# Reshaping a minibinder for Mediator subunit 11

The target is Mediator of RNA polymerase II transcription subunit 11.

Target sequence: MTSPTENRLKQLESIENDIANVVLNAGRAVSELSEEKPNEHLTEHYTRQFLKTLEKVEKSLTEQINYLSQVATGQPHEGSSYSAQKDAQMAIHRQDHIKSELNELKTICES

Starting binder sequence: MKRVERARRSYLLARGLGDAGITAQLNADEPDWREEYEARVRELVERQGDPDKRDLVEAFYEAVIRAAEKRRRRSA

The predicted pose of the binder on its target:
């Protein structure tokens, strides 16, 4: 059984890798749209992966920020942890808007 | 923790780039779409930039421009 600290570091590594995948999937979706005859299935695949990975990262990162807030409760460093938690919560709200925009883009690509 | 904060910045950059790129595709018919998109990317890089991801950001930026121009031609 790994220590809690080792488990947290592994979770952070996974988050960092997923963040890179967010950019890659978005880029691949856009790149496919730039083709002479865009492949509808590839475009939808990369768009779905972008949204799925973004949601996964947002949830995992929020959990990490909340953990640090709990650990920092006995220390006066709440401002930094609170700000990061606030930014993550705002990102959650924007994710719903991005999902709607991606659905609209998918419709445009199919026309 | 500094690593968590760096991960948060990278997440915000990735999210911002994706959102900006999608918005540019949706707004490709607008006359100022490119200037708007370039301004959003510039702001994102200033606030959340990471030198280790510079090549990826540039490649993504160029792909968005190319795709929006193609969509514009097909919509005309």
């Amino acid at each position: 059984m790994t220590s809690p600290t080792e488990n947290r570091l592994k979770q952070l590594e996974s988050i960092e890798n997923d963040i890179a995948n967010v950019v890659l999937n978005a880029g691949r979706a856009v790149s496919e749209l730039s083709e002479e005859k865009p492949n509808e299935h590839l475009t939808e695949h990369y768009t779905r992966q972008f949204l799925k990975t973004l949601e996964k990262v947002e949830k995992s990162l929020t959990e990490q920020i909340n953990y640090l807030s709990q650990v920092a409760t006995g220390q006066p460093h709440e401002g930094s942890s609170y700000s990061a938690q606030k930014d993550a919560q705002m990102a959650i709200h924007r994710q719903d808007h991005i999902k709607s925009e991606l659905n609209e883009l998918k419709t445009i690509c199919e026309s | 923790m500094k690593r968590v904060e760096r991960a948060r910045r990278s997440y915000l950059l990735a999210r911002g780039l994706g959102d900006a790129g999608i918005t540019a595709q949706l707004n490709a018919d607008e006359p100022d779409w490119r200037e708007e998109y370039e301004a959003r990317v510039r702001e994102l890089v200033e606030r959340q930039g990471d030198p280790d991801k510079r090549d990826l950001v540039e490649a993504f930026y160029e792909a968005v421009i190319r795709a929006a121009e193609k969509r514009r031609r097909r919509s005309a």

Every structure here is modelled, and every effect on binding comes from a computed score rather than a measurement.

## The charged residues of helix 1

The first round makes the swap R3K, near the start of the binder's first helix, and is expected to reduce affinity. Arg3 rests against the target's Leu12 and forms salt bridges with its Glu13 and Glu16. With lysine, the binder cannot be placed reliably. The charge is the same, so arginine's reach and broad hydrogen-bonding tip may be what matter. The starting design remains the template, the best design so far and the basis for the next round.

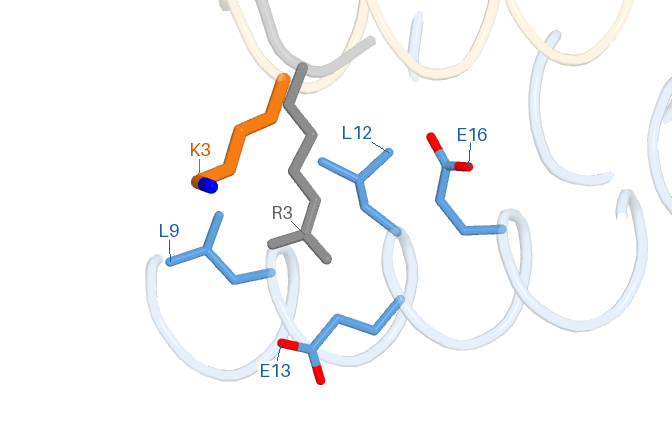
R3K, with the old side chain in gray, the new one in orange, and target residues Leu9, Leu12, Glu13 and Glu16 in blue. Dashes in these pictures mark polar contacts in a single prediction; the text follows the consensus of the predictions, so the two can differ.

Next come R8Y and Y11F together, a pair that is inferior by the score. In the template, the binder's Arg8 pairs with target Asp87 and touches Leu61, while its Tyr11 sits among target residues including Ile19, Leu54 and Val57. The variant has no dependable predicted arrangement, and this round cannot separate the swaps. Neither is kept.

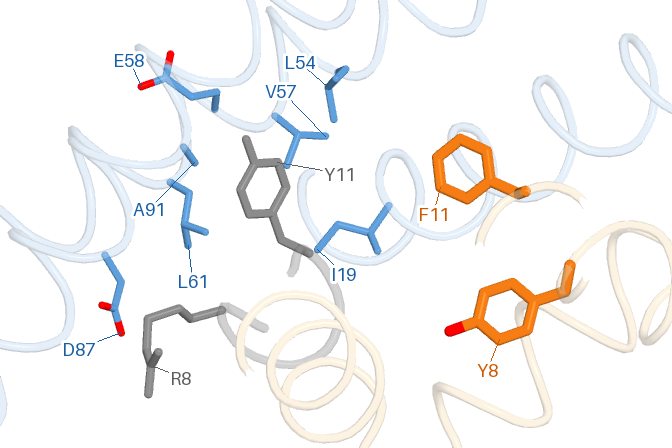
R8Y and Y11F laid onto the earlier pose, with target residues including Ile19, Leu54, Leu61 and Asp87.

## Nonpolar contacts on helices 3 and 1

L56F, on helix 3, leaves predicted affinity about where it was. Either side chain lies against target Val23. The binder shifts, however: its Arg71 and Arg74 gain contacts around target Leu33 and Glu35, while helix 1 gives up some with target Ala91, Ile98 and Glu101. These may cancel out, and the template keeps leucine.

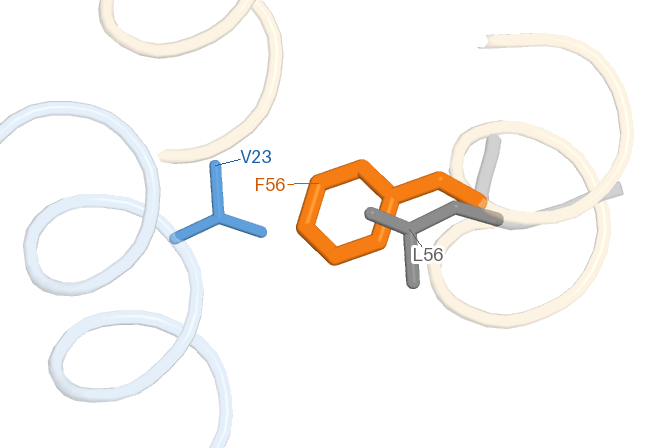
L56F beside target Val23, with the old binder laid onto the new pose.

Combining M1W, R15L and T23F is expected to reduce affinity. Originally, the binder's Met1 touches target Leu68, its Arg15 lies along target Leu54, Ala91 and Arg94, and its Thr23 only grazes target Glu101. The variant's placement is too uncertain to show which swap is responsible, and all are dropped.

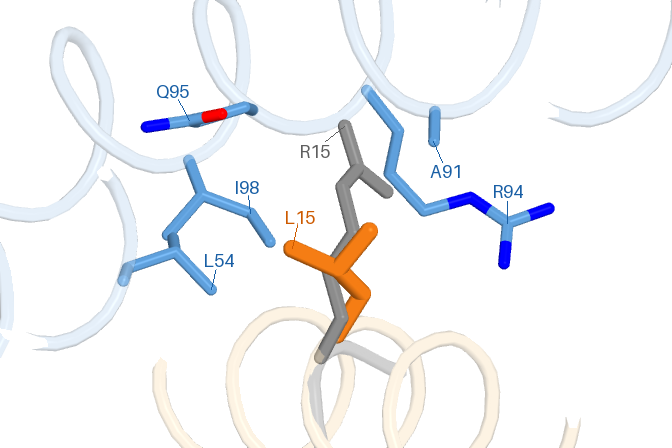
R15L near target Leu54, Ala91, Arg94, Gln95 and Ile98.

## Along the face of helix 1

On its own, R8I is far inferior by the score. Isoleucine could in principle pack against target Leu61, but it cannot replace arginine's salt bridge to target Asp87, and no reliable complex emerges. Both replacements tried here remove the positive charge, which suggests that this template depends on it. Arg8 stays.

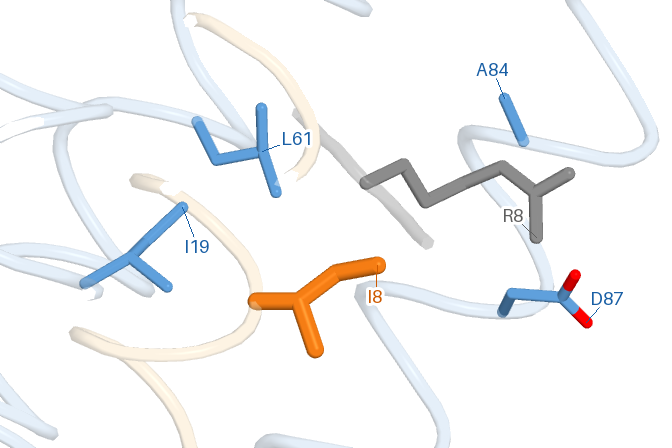
R8I laid onto the earlier pose, near target Ile19, Leu61, Ala84 and Asp87.

The swap D19I is expected to enhance affinity greatly. The binder's Asp19 holds a negative charge against the target's nonpolar Ile98 and close to its equally negative Glu101. Isoleucine keeps the Ile98 contact and also reaches target Phe50 and Leu102. The likely benefit is twofold: a repulsion disappears, and an oily patch gets an oily partner. This variant becomes the template.

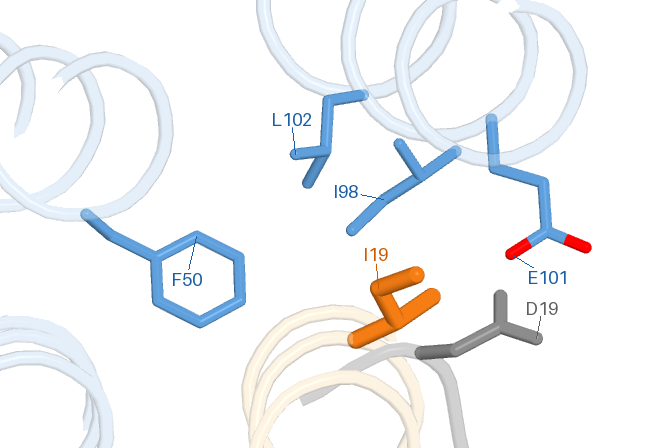
D19I among target Phe50, Ile98, Glu101 and Leu102.

With A14E, predicted affinity falls sharply. The binder's small Ala14 sits directly against target Val22, whereas the glutamate variant finds no convincing position on the target. A longer, charged side chain probably has neither room nor a partner at this spot, so alanine remains.

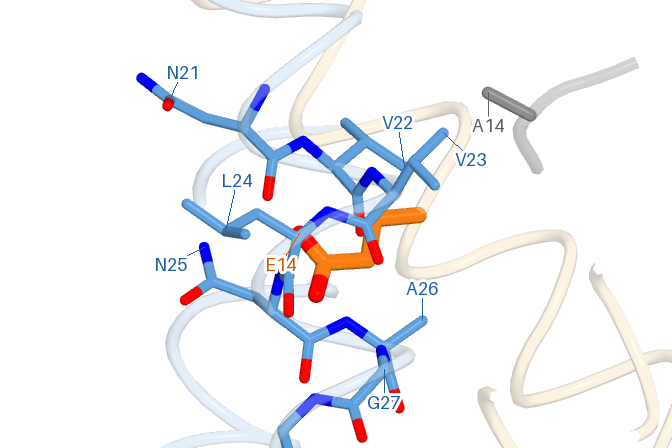
A14E laid onto the earlier pose, beside the target stretch from Asn21 to Arg28.

The next round pairs A7S with A14L and is far inferior by the score. At binder position 7, serine adds a hydrogen bond to target Glu16, where alanine made little contact with anything. Leu14 meets target Ile19 instead of Val22, and the binder's Ser10 loses its own contact with that isoleucine. Both swaps are discarded. Neither is isolated here, but alongside A14E the result hints that position 14 needs to be small.

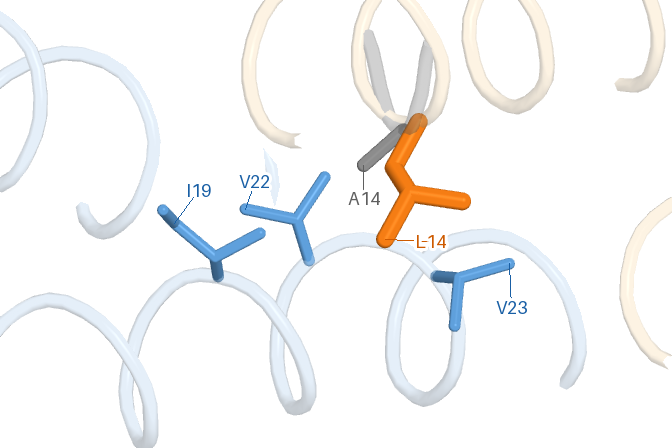
A14L with target Ile19, Val22 and Val23.

A7L, tried alone, is superior by the score. Whereas Ala7 only brushes the target, leucine reaches the target's Leu12, Ile15 and Glu16. It appears to fill space that alanine leaves open, enough to outweigh lost contacts such as that between binder Leu26 and target Leu105. Leu7 joins the template.

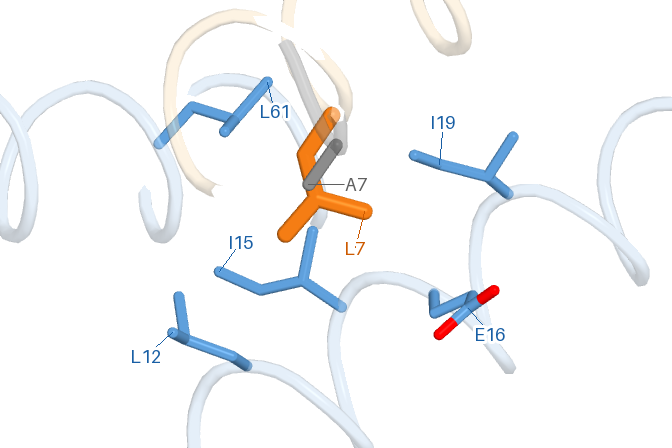
A7L among target Leu12, Ile15, Glu16, Ile19 and Leu61.

## The target's loop and the ends of the interface

Together, V4N and R74Y are expected to reduce affinity substantially. The binder's Val4 touches target Gln64 and Leu68, and asparagine keeps only Leu68. Near the end of helix 3, Arg74 hydrogen-bonds to the target backbone at Ser34, Glu35 and Glu36, where a helix runs into a loop. Tyrosine still leans on the loop but makes none of those bonds, and binder Arg71 loses its backbone bond to target Leu33. Either swap could contribute, and the template is unchanged.

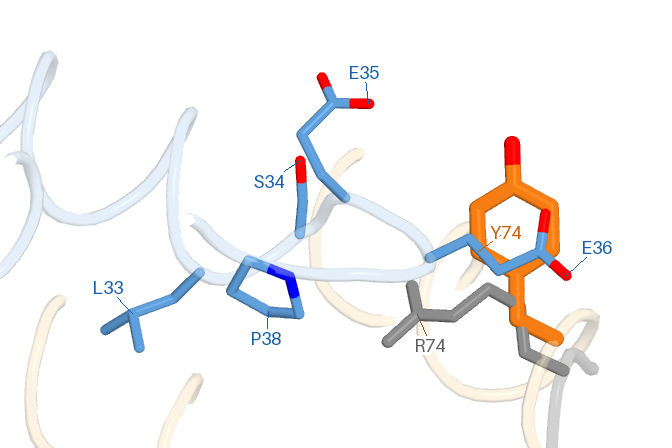
R74Y beside target Leu33, Ser34, Glu35, Glu36 and Pro38.

At the same position, R74E is inferior by the score. Glutamate also gives up the backbone hydrogen bonds, and it brings a negative charge close to target Glu36. Arginine, which is retained, probably suits this acidic loop because it offers both hydrogen-bond donors and the opposite charge.

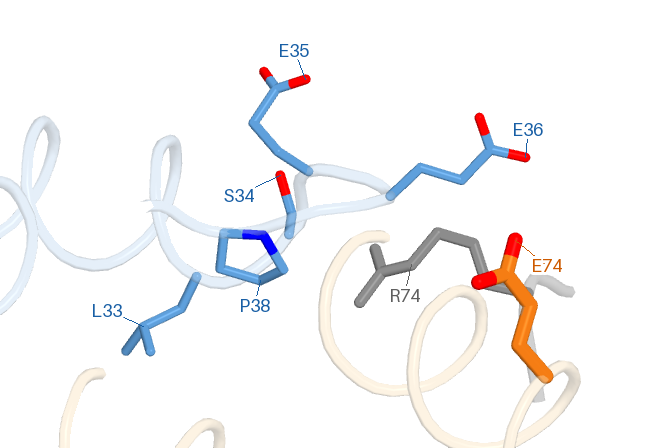
R74E with target residues including Ser34, Glu35 and Glu36.

A round of Y11L, F60Q and R74Y brings a large drop in predicted affinity. Leucine at binder position 11 loses tyrosine's contacts with target Ile19 and Ile98. Glutamine at 60 trades phenylalanine's packing across target Val23, Ala26 and Gly27 for a hydrogen bond to the Gly27 backbone. The binder's Tyr74 again lacks the bonds to the loop. Each is a plausible cost, and none of the swaps goes forward.

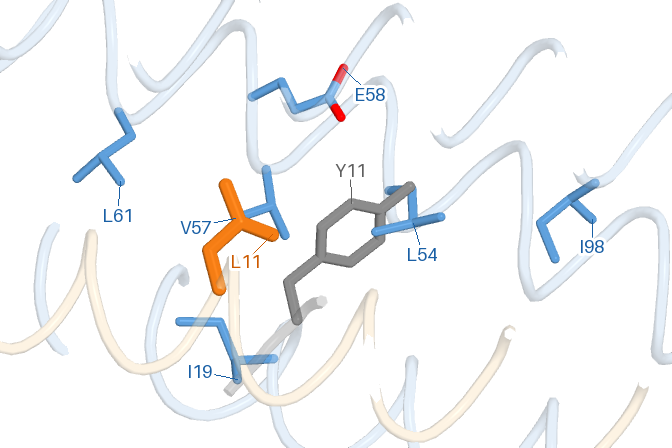
Y11L among target Ile19, Leu54, Val57, Glu58, Leu61 and Ile98.

R3Y, V4M and G18R, all on helix 1, give a design that is far inferior by the score. Tyrosine cannot reproduce Arg3's salt bridge with target Glu16, and methionine lengthens the side chain facing target Gln64 and Leu68. Arginine adds bulk and charge where Gly18 skims target Ala26 and Phe50. Without a trustworthy model of the complex, these remain only possible causes. The template stands.

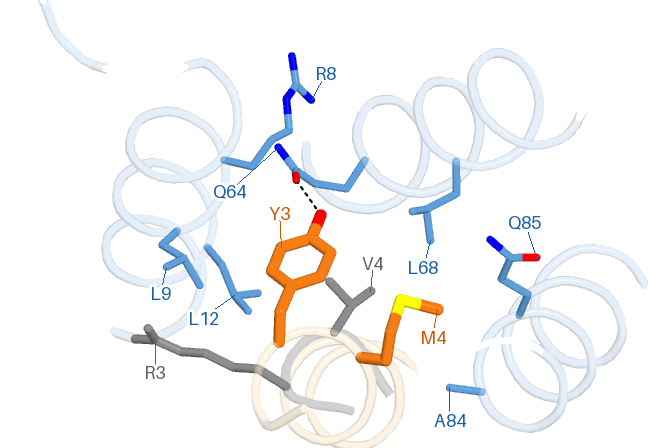
R3Y and V4M near target residues including Leu9, Leu12, Gln64 and Leu68.

## Along the face of helix 3

The pair K2S and A63E is expected to enhance affinity. Binder position 2 has no lasting contact with the target before or after, and the new Glu63 only just reaches target Ser31. Meanwhile, binder Met1 comes away from target Leu68. The contacts do not explain the gain, but both swaps enter the template.

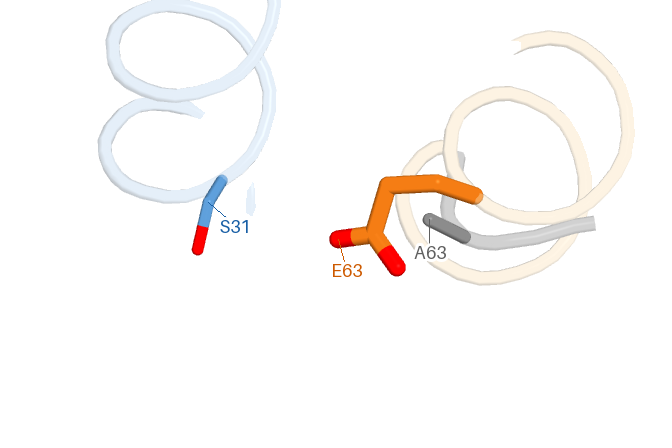
A63E near target Ser31.

Adding L12I, Q48Y and K53M yields a design that is superior by the score. Binder positions 12 and 48 make no consistent target contact in either form. Met53, unlike the lysine it replaces, settles against target Ile19. The binder's Leu56 also gains target Ala20 and Leu24, and its Glu63 now hydrogen-bonds to target Ser31. Broader nonpolar packing is a reasonable explanation, though no single swap can be credited. All three are carried forward.

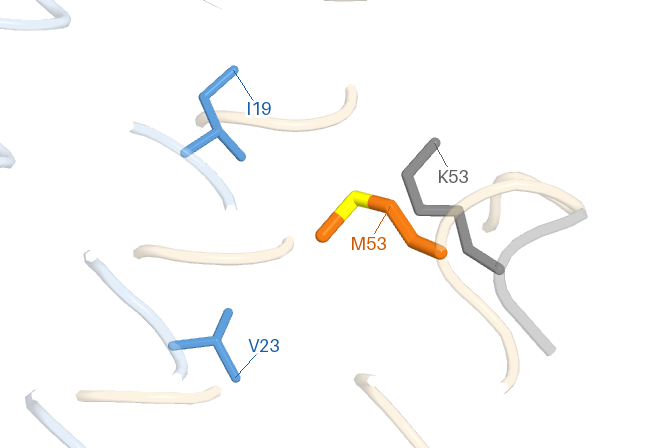
K53M beside target Ile19 and Val23.

R66Y with A67L makes essentially no difference to predicted affinity. Leucine extends the binder's Ala67 contact with target Val30 to Ser31 and Ser34, while Tyr66 loses even arginine's light touch on those serines. Helix 1 gains some contacts, but helix 3 loses others, including the bond from Glu63 to target Ser31. The extra bulk seems to redistribute contacts without benefit, so the template stays as it is.

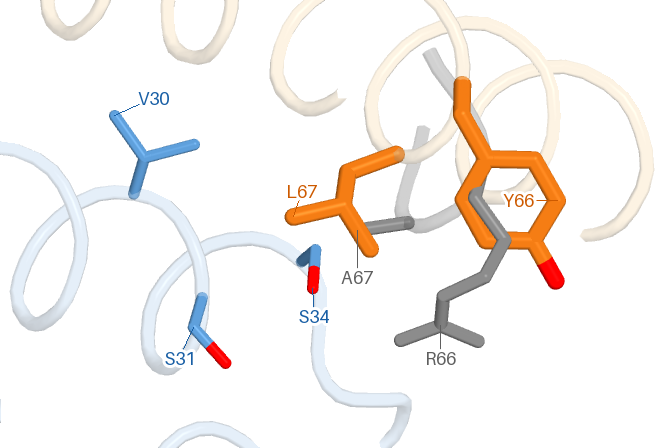
R66Y and A67L with target Val30, Ser31 and Ser34.

## The middle of helix 1

Y11F, now made by itself, scores about level with the template. Phenylalanine keeps tyrosine's contacts with target Ile19, Leu54, Val57, Glu58 and Leu61, and adds Ile98. The ring thus seems to matter more than the hydroxyl. This also points to R8Y as the likelier cause of the second round's loss, although the template has changed since. Tyr11 is retained.

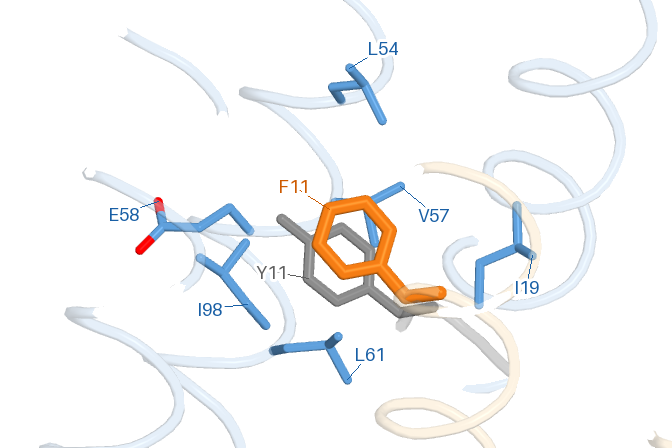
Y11F among target Ile19, Leu54, Val57, Glu58, Leu61 and Ile98.

Making R15A and V64S together is expected to reduce affinity. Alanine at binder position 15 still touches target Leu54 and Ile98, as arginine does. On helix 3, serine barely reaches target Val30, which valine packs against. That weakened nonpolar contact is the more visible change, but losing arginine's length and charge could matter too. Neither swap is adopted.

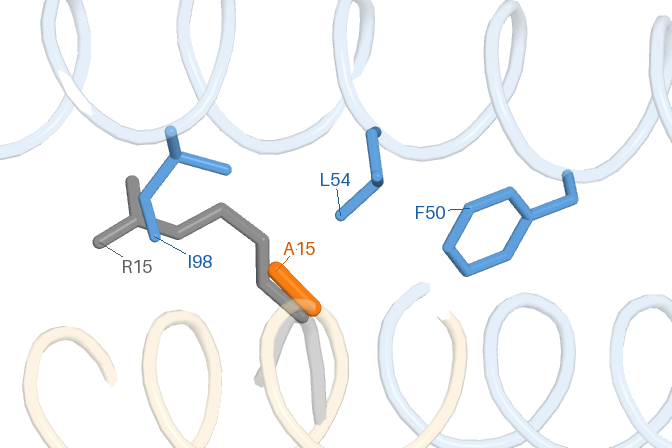
R15A near target Phe50, Leu54 and Ile98.

## The whole interface

The best design carries K2S, A7L, L12I, D19I, Q48Y, K53M and A63E. It is far superior to the start by the score, and its interface is predicted with confidence.

Final binder sequence: MSRVERLRRSYILARGLGIAGITAQLNADEPDWREEYEARVRELVERYGDPDMRDLVEAFYEEVIRAAEKRRRRSA

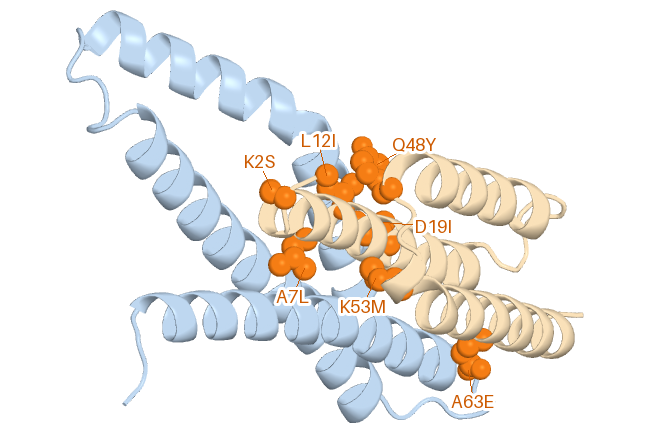
The final complex, with the target in pale blue, the binder in pale orange and the side chains that differ from the start as orange spheres.

The predictions favor a binder that lays two largely nonpolar helical faces against this target. On helix 1, the clearest preferences are isoleucine at position 19, facing target Phe50 and Leu102, and leucine at 7, facing target Leu12 and Ile15. Tyrosine or phenylalanine serves at 11, and a small alanine suits 14, opposite target Val22.

On helix 3, the binder's Met53, Leu56, Phe60, Val64 and Ala67 cover the target helix from Ile19 to Val30. Position 56 accepts leucine or phenylalanine, while the evidence for the others comes from combined swaps and is less certain.

Around this core, the predictions favor arginine at binder position 3, paired with target Glu16, and at 74, bonded to the backbone leading into the acidic loop. Arginine at 8 matters in the starting design, although it is not among the final design's steady contacts. The changes they disfavor are acidic side chains at binder positions 14, 19 and 74, and probably added bulk at 14 or polar replacements at 60 and 64.